# Mutating a nanobody against an Rhs family protein

The target is an Rhs family protein from Enterobacterales, possibly a single domain of it: MVQCNAPNGYKTGDVDPHGNLSPNANRASGHLNTKSDGFVQSHHPIQDAWAKKRINGYQRNSAPATLLKSSSGSPHAKISAAQRARRAMPSGWDTSLKQEFNTSYREMLDAGVPSGQAKKALSDAYKYFDGLRESNIGNPFFNI

The starting nanobody, numbered sequentially along its chain like the target: EVQLVESGGGLVQAGGSLRLSCVASGITLSELWMAWYRQPPGNERDWVATIFRRLGLYADSVKGRFTVSRDNAKNTLYLQMNSLEPEDTATYYCWDDDYDIWGQGTLVTVSS

Predicted complex (target, then binder):
Amino acid sequence: MVQCNAPNGYKTGDVDPHGNLSPNANRASGHLNTKSDGFVQSHHPIQDAWAKKRINGYQRNSAPATLLKSSSGSPHAKISAAQRARRAMPSGWDTSLKQEFNTSYREMLDAGVPSGQAKKALSDAYKYFDGLRESNIGNPFFNI
Amino acid sequence: EVQLVESGGGLVQAGGSLRLSCVASGITLSELWMAWYRQPPGNERDWVATIFRRLGLYADSVKGRFTVSRDNAKNTLYLQMNSLEPEDTATYYCWDDDYDIWGQGTLVTVSS
């Protein structure tokens, strides 16, 4: 896990519900990105925009996220670029939850996220989405 | 002492199937990320599949043909390999990066 300071005593590499890492939905730009510690941003291992579209019962602030460095060339920047590229492809949003897990795992590793952090983030994401299973009966995008 | 022991390899014709097993001792697999890798003759180890709970992740080269699974009661990891091709010939290893432990490997040879 990569360490930087964040609000609420969290550090780079922590994995917790998004709301705990970025308190409340009103996290204005620059929400306590401290000048002394560089920049970090909360990263959902399963992309928020995808999950909102495809998964019933999904809530951004309850979904697990991990803190990543967000400066140019950083893991967050690399993952964001990879996500933009694949979402720009034809049918780029027509992926299943299982595919999203597979792609997220590879994107985090390719971006230099330590494997322990990537696995913890995805383990927590799995537990969260598994808890939504009953709300997604018959959902063809829910296949974990 | 933590040990991983692979088995189930052998000679099989192209198009055939095999199921590999990896029995763990000294650790409990149920909450671990476990992986299968393979090493083709004269090449480096390549990632094949990873499992966490019911979630299986696969390399593009095996997606749709291989299935990773786990039997928690037997503390055993499986790799079901279907529609085997000569390019699948390799020594197959199970692995756990938390303990950084590899098994001894099991050889799979796929003939045309």
């Amino acid at each position: 896990m990569v360490q930087c300071n964040a609000p609420n005593g969290y550090k780079t590499g922590d994995v917790d519900p998004h709301g705990n890492l970025s308190p409340n939905a009103n996290r204005a730009s620059g929400h306590l990105n401290t000048k002394s510690d560089g920049f970090v941003q909360s990263h959902h291992p399963i992309q928020d925009a995808w999950a909102k579209k495809r998964i019933n019962g999904y809530q951004r602030n309850s979904a697990p996220a991990t803190l990543l460095k967000s400066s140019s060339g950083s893991p967050h920047a690399k993952i964001s670029a990879a996500q933009r590229a694949r979402r720009a492809m034809p049918s780029g949003w027509d992926t299943s939850l299982k595919q999203e897990f597979n792609t997220s795992y590879r994107e985090m590793l390719d971006a230099g996220v330590p494997s322990g952090q990537a696995k913890k983030a995805l383990s927590d994401a799995y537990k969260y989405f598994d808890g939504l299973r009953e709300s997604n009966i018959g959902n063809p995008f829910f296949n974990i | 002492e933590v040990q991983l022991v692979e088995s189930g390899g052998g000679l099989v014709q192209a198009g055939g199937s095999l199921r590999l097993s990896c029995v763990a001792s000294g650790i409990t697999l149920s909450e671990l990320w476990m992986a299968w890798y393979r090493q083709p003759p004269g090449n480096e180890r390549d990632w094949v599949a990873t499992i966490f709970r019911r979630l299986g992740l696969y390399a593009d080269s095996v997606k749709g043909r291989f299935t990773v699974s786990r039997d928690n009661a037997k503390n055993t990891l499986y790799l079901q390999m279907n529609s085997l091709e000569p390019e699948d010939t390799a020594t197959y290893y199970c692995w756990d990066d938390d303990y950084d432990i590899w098994g001894q490997g099991t050889l799979v040879t796929v003939s045309s």

All structures here are computed, and each mutation's effect is inferred from the predicted interface rather than measured.

## Trial 1: G56→F + L57→Y

In the binder's CDR2, G56 grazes target K98, while L57 rests against target F101, N102 and Y105. What happens when both become aromatic?

Result: Predicted affinity decreases, and the starting design remains the current lead. The variant has no reliable docking position. The rings may crowd the target helix or reshape the loop, but either mutation could be responsible.

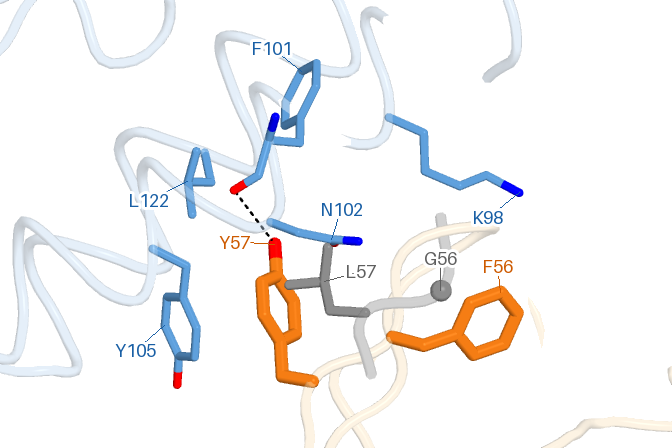
G56→F + L57→Y near target K98, F101, N102 and Y105, with old side chains gray, new ones orange and target residues blue. Each close-up shows one of several predicted models, with close polar atoms joined by dashes; the text follows the consensus of the predictions, so the two can differ.

## Trial 2: L55→R + L57→S

Binder L55, also in CDR2, lies against target F101 and Y126, and L57 covers F101, N102 and Y105. How do polar replacements for these leucines fare?

Result: The variant underperforms in silico and is dropped. Its placement on the target is uncertain. A charged arginine and a small serine are probably poor substitutes for hydrocarbon side chains on this aromatic surface.

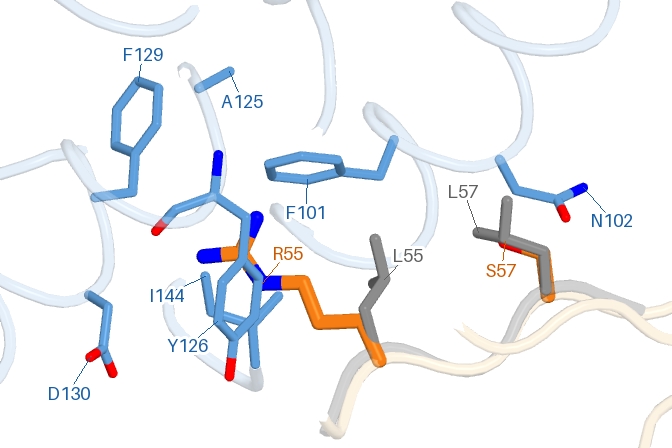
L55→R + L57→S, overlaid on the earlier pose, near target F101, N102 and Y126.

## Trial 3: F52→K + D98→E

Binder F52 in CDR2 sits against target S123 and Y126, whereas D98 in CDR3 makes no lasting contact. What do lysine and glutamate do in their places?

Result: The pair is predicted to impair binding, so the current lead stays. No dependable pose emerges. Trading a contacting ring for a flexible, charged chain seems the likelier cause, although it is not tested alone.

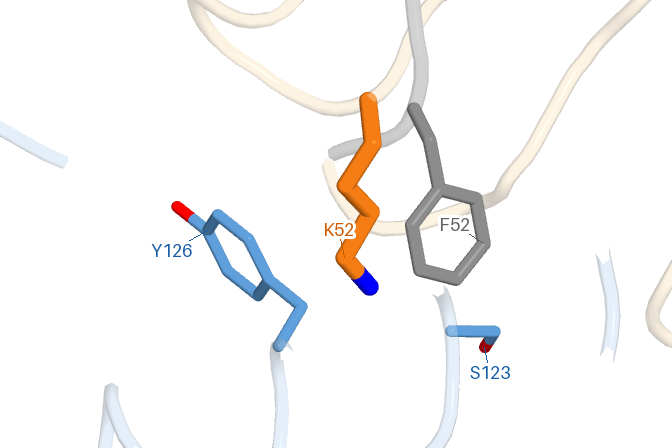
F52→K beside target S123 and Y126.

## Trial 4: W33→T + D98→E

W33 in the binder's CDR1 nestles among target Y105, K119 and L122 and hydrogen-bonds to S123. What follows if it becomes threonine while binder D98, which has no regular partner, becomes glutamate?

Result: The modelled interface deteriorates, and neither mutation is kept. The binder cannot be placed with confidence. Threonine is probably too short to span the surface that tryptophan covers, though D98→E may also contribute.

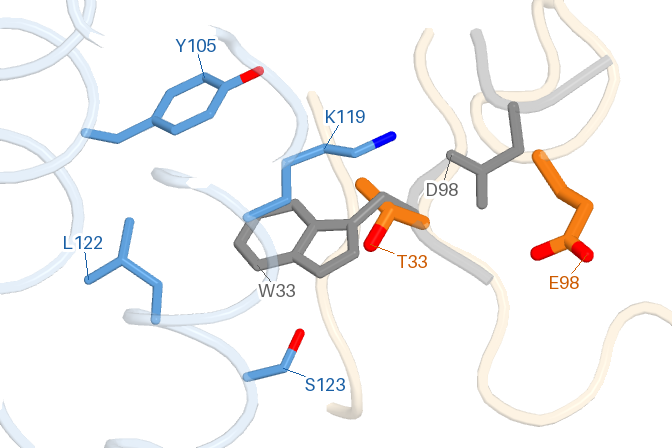
W33→T + D98→E, superimposed on the earlier pose, with target Y105, K119, L122 and S123.

## Trial 5: L55→A + G56→S

Binder L55 contacts target F101 and Y126, and its neighbour G56 only brushes target K98. What is the effect of a small side chain at each position?

Result: This variant falls below the current lead in silico and is set aside. Its binding mode is unresolved. Alanine removes most of leucine's nonpolar surface, which may loosen the fit against the target's rings, but the effect of serine cannot be separated out.

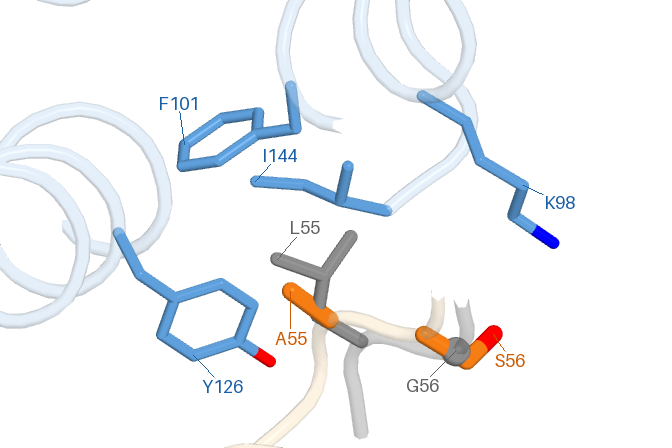
L55→A + G56→S, placed on the earlier pose, near target K98, F101 and Y126.

## Trial 6: F52→R + L57→N

Binder F52 meets target S123 and Y126, and L57 meets F101, N102 and Y105. How does the design respond to arginine and asparagine here?

Result: Predicted affinity drops, leaving the current lead in place. The complex has no trustworthy arrangement. Both mutations put polar groups where nonpolar ones touch aromatic residues, and the cost of shedding their bound water may go unrepaid.

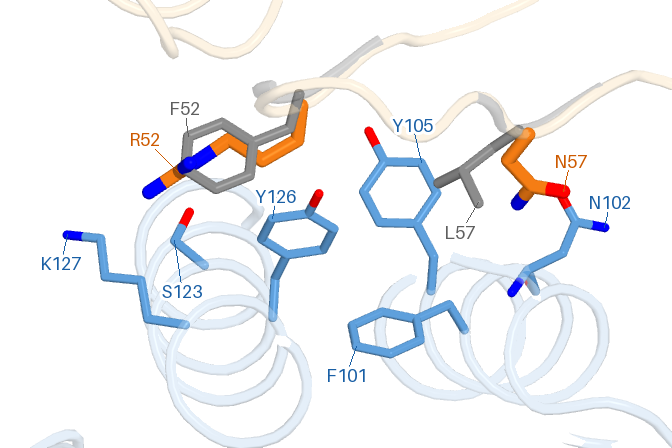
F52→R + L57→N, laid over the earlier pose, with target F101, Y105, S123 and Y126.

## Trial 7: G56→R + L57→F

Binder G56 skims target K98, and L57 leans on F101, N102 and Y105. What if the first gains a positive charge and the second a benzene ring?

Result: Binding is predicted to weaken, and the pair is discarded. Again the docking is uncertain. Leucine's branched shape may suit this spot better than a flat ring, or arginine may be repelled by target K98.

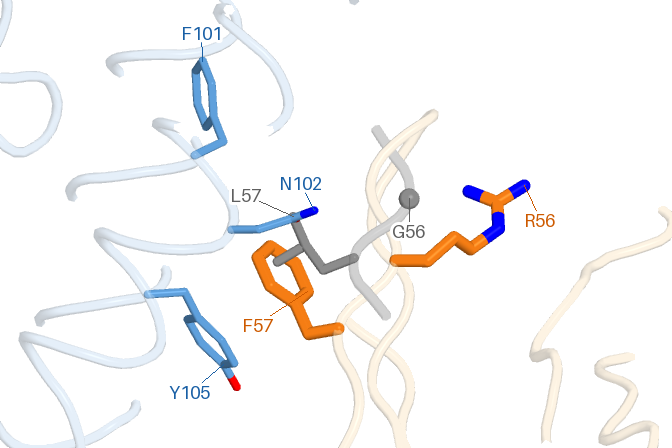
G56→R + L57→F near target F101, N102 and Y105.

## Trial 8: D98→I

D98 in the binder's CDR3 has no consistent contact with the target. Does replacing its negative charge with a hydrophobic side chain matter?

Result: Predicted affinity is essentially unchanged, and the mutation is not adopted. Isoleucine finds no steady partner either, which suggests that this position lies outside the binding surface.

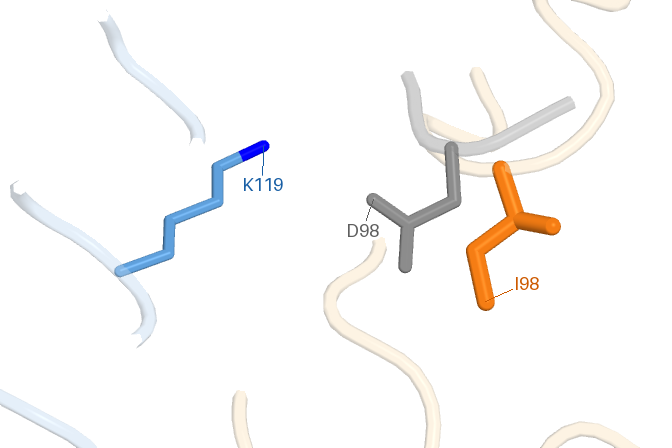
D98→I with target K119.

## Trial 9: R54→G + D98→Q

Binder R54 in CDR2 lies near the similarly charged target R133, while D98 stays clear of the target. What comes of making both neutral?

Result: The variant performs about the same in silico, so the current lead is retained. G54 lightly touches target Y126, and Q98 engages nothing consistently. The repulsion between the arginines may be mild, or its relief may be offset by a more flexible loop.

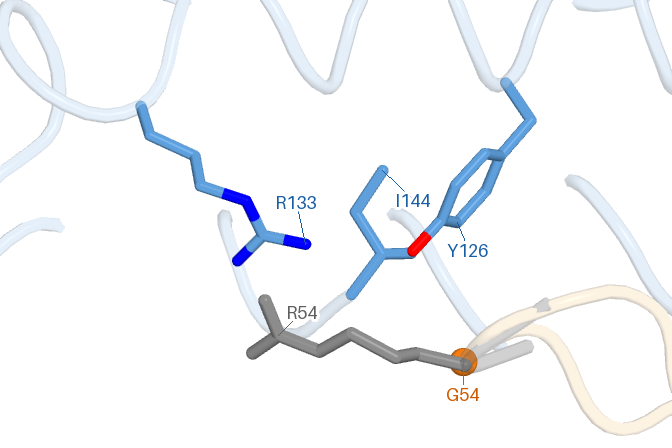
R54→G near target Y126, R133 and I144.

## Trial 10: L32→E

Binder L32 precedes W33 in CDR1 and makes no persistent target contact. What does glutamate do here?

Result: Predicted affinity increases, and this variant becomes the current lead. E32 only grazes target S123. Elsewhere, binder L55 now reaches target K98, and binder K63 comes near the like-charged target R106. These shifts suggest a small reseating of the binder, but the contacts do not clearly explain the gain.

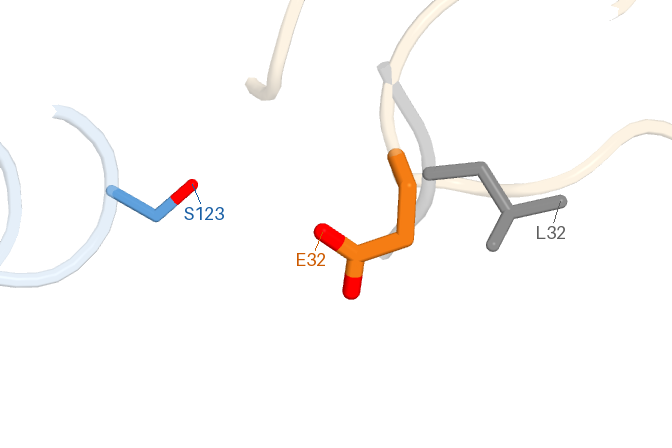
L32→E beside target S123.

## Trial 11: G56→L

In the current lead, binder G56 makes glancing contact with target N102. How does leucine fare at this CDR2 position?

Result: The modelled interface deteriorates sharply, and the mutation is rejected. No reliable pose remains. With so little contact to lose, the cause may lie in how leucine's branched, nonpolar side chain affects the loop carrying L55 and L57.

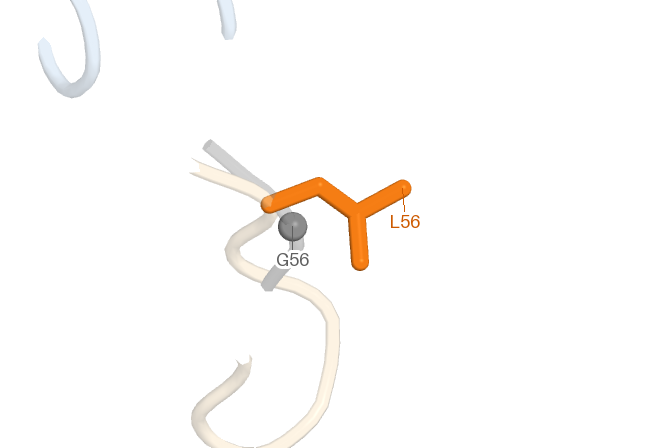
G56→L, with no target residue near enough to be drawn.

## Trial 12: R54→Y + L55→F

Binder R54 sits close to target R133, and L55 now lies against K98, F101 and Y126. What happens with an aromatic ring at both positions?

Result: Predicted affinity decreases steeply, so the current lead stands. The variant fails to dock convincingly. Since R54 was dispensable in trial 9, the loss of arginine is an unlikely cause. Phenylalanine may fit poorly in leucine's space, or tyrosine may add unwelcome bulk.

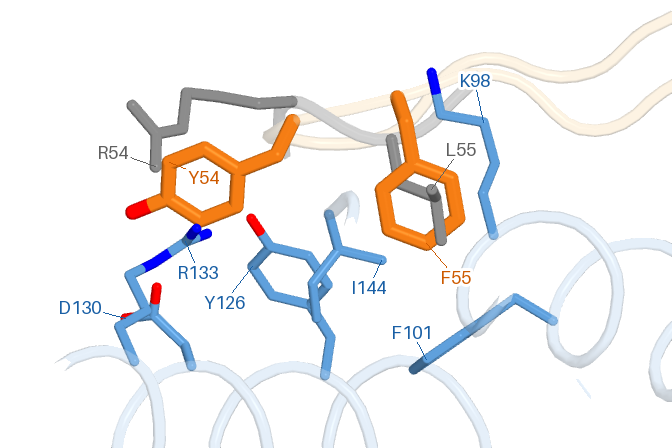
R54→Y + L55→F among target K98, F101, Y126 and R133.

## Trial 13: G56→H + W95→E

Binder G56 just reaches target N102, and W95 in CDR3 has no stable target contact. What do histidine and glutamate bring?

Result: The variant outperforms the current lead in silico and replaces it, carrying both mutations forward. H56 still only brushes N102, E95 lightly touches target K119, and binder framework residue W47 gains contact with target L109. Attraction between glutamate and lysine may help, but neither mutation is isolated. Position 56 evidently need not be glycine, though the contacts do not show why histidine is tolerated here when leucine was not.

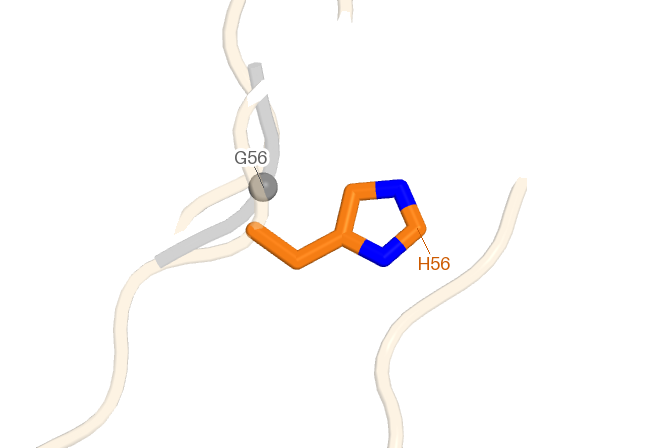
G56→H, with no target residue within drawing range.

## Trial 14: F52→W + R53→W

In CDR2, binder F52 presses against target S123 and Y126, and R53 also rests on Y126. What is the effect of adjacent tryptophans?

Result: The pair is predicted to impair binding severely and is not kept. W52 retains S123 but loses Y126, and W53 makes no lasting contact. Binder W33 also loses target Y105 and L122, along with its hydrogen bond to S123. The larger rings probably push the binder out of position, disrupting contacts beyond the mutated loop.

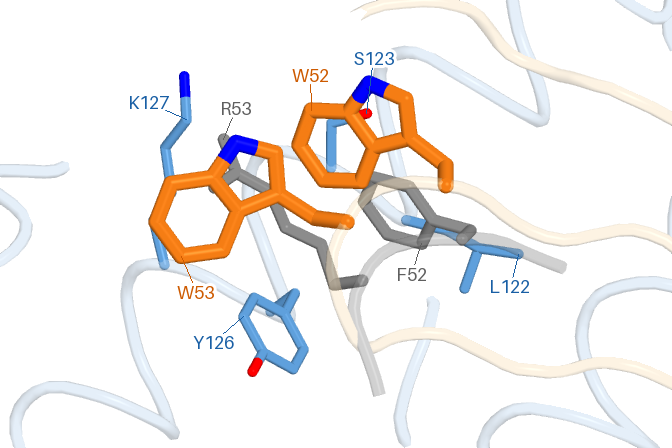
F52→W + R53→W near target L122, S123, Y126 and K127.

## Trial 15: M34→T + D98→S

Neither binder M34 in CDR1 nor D98 in CDR3 touches the target consistently. What changes with a small hydroxyl-bearing side chain at each?

Result: The modelled interface improves, and the variant becomes the current lead. Neither new residue forms a steady target contact, so direct interactions do not account for the gain. An effect on loop shape, perhaps around neighbouring W33 or D97, is possible.

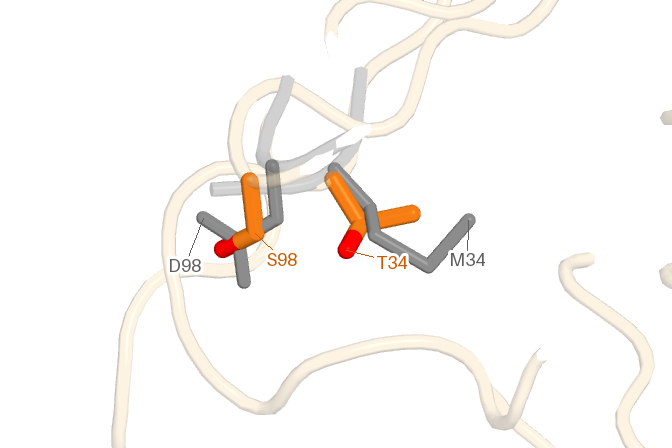
M34→T + D98→S, with no target residue close enough to appear.

## The final design

The best design overall carries L32→E + M34→T + G56→H + W95→E + D98→S. It far outperforms the starting nanobody in silico, and its interface is predicted with confidence.

Its sequence is: EVQLVESGGGLVQAGGSLRLSCVASGITLSEEWTAWYRQPPGNERDWVATIFRRLHLYADSVKGRFTVSRDNAKNTLYLQMNSLEPEDTATYYCEDDSYDIWGQGTLVTVSS

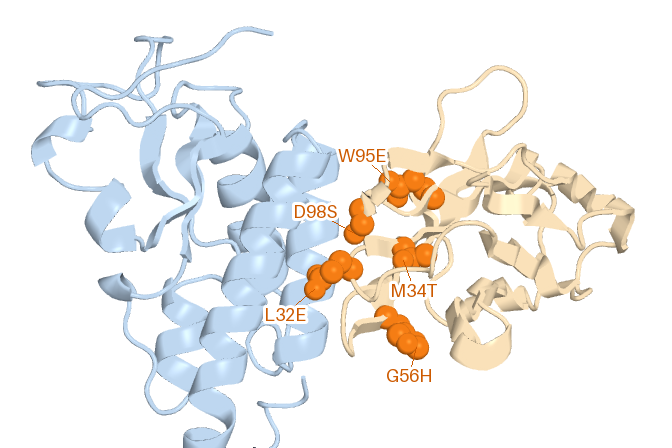
The final complex, with the target pale blue, the binder pale orange and side chains that differ from the start as orange spheres.

## What does this target want from a binder?

The predictions favor aromatic and aliphatic side chains against a largely helical target surface. Binder W33 covers target Y105, K119 and L122 and hydrogen-bonds to S123. F52 lies against L122, S123 and Y126, with R53 also on Y126. Leucine suits position 55, against K98, F101, Y126 and the loop residue I144, and position 57, against N102 and Y105. Framework W47 adds contact with Y105, R106 and L109.

Polar interactions complete the modelled interface. Binder D97 and D60 form salt bridges with target K119 and R106 respectively, and the backbone of Y58 hydrogen-bonds to N102. Like charges persist between binder R54 and target R133, and between binder K63 and target R106, so they appear tolerable.

The predictions disfavor shrinking W33, putting charges or tryptophan at 52, replacing L55 or L57 with polar, smaller or aromatic residues, and placing leucine at 56. Except for the last, these lessons come from paired mutations and remain tentative. What the predictions favor is preserving the central side chains and varying those with little or no target contact, where all the retained mutations lie.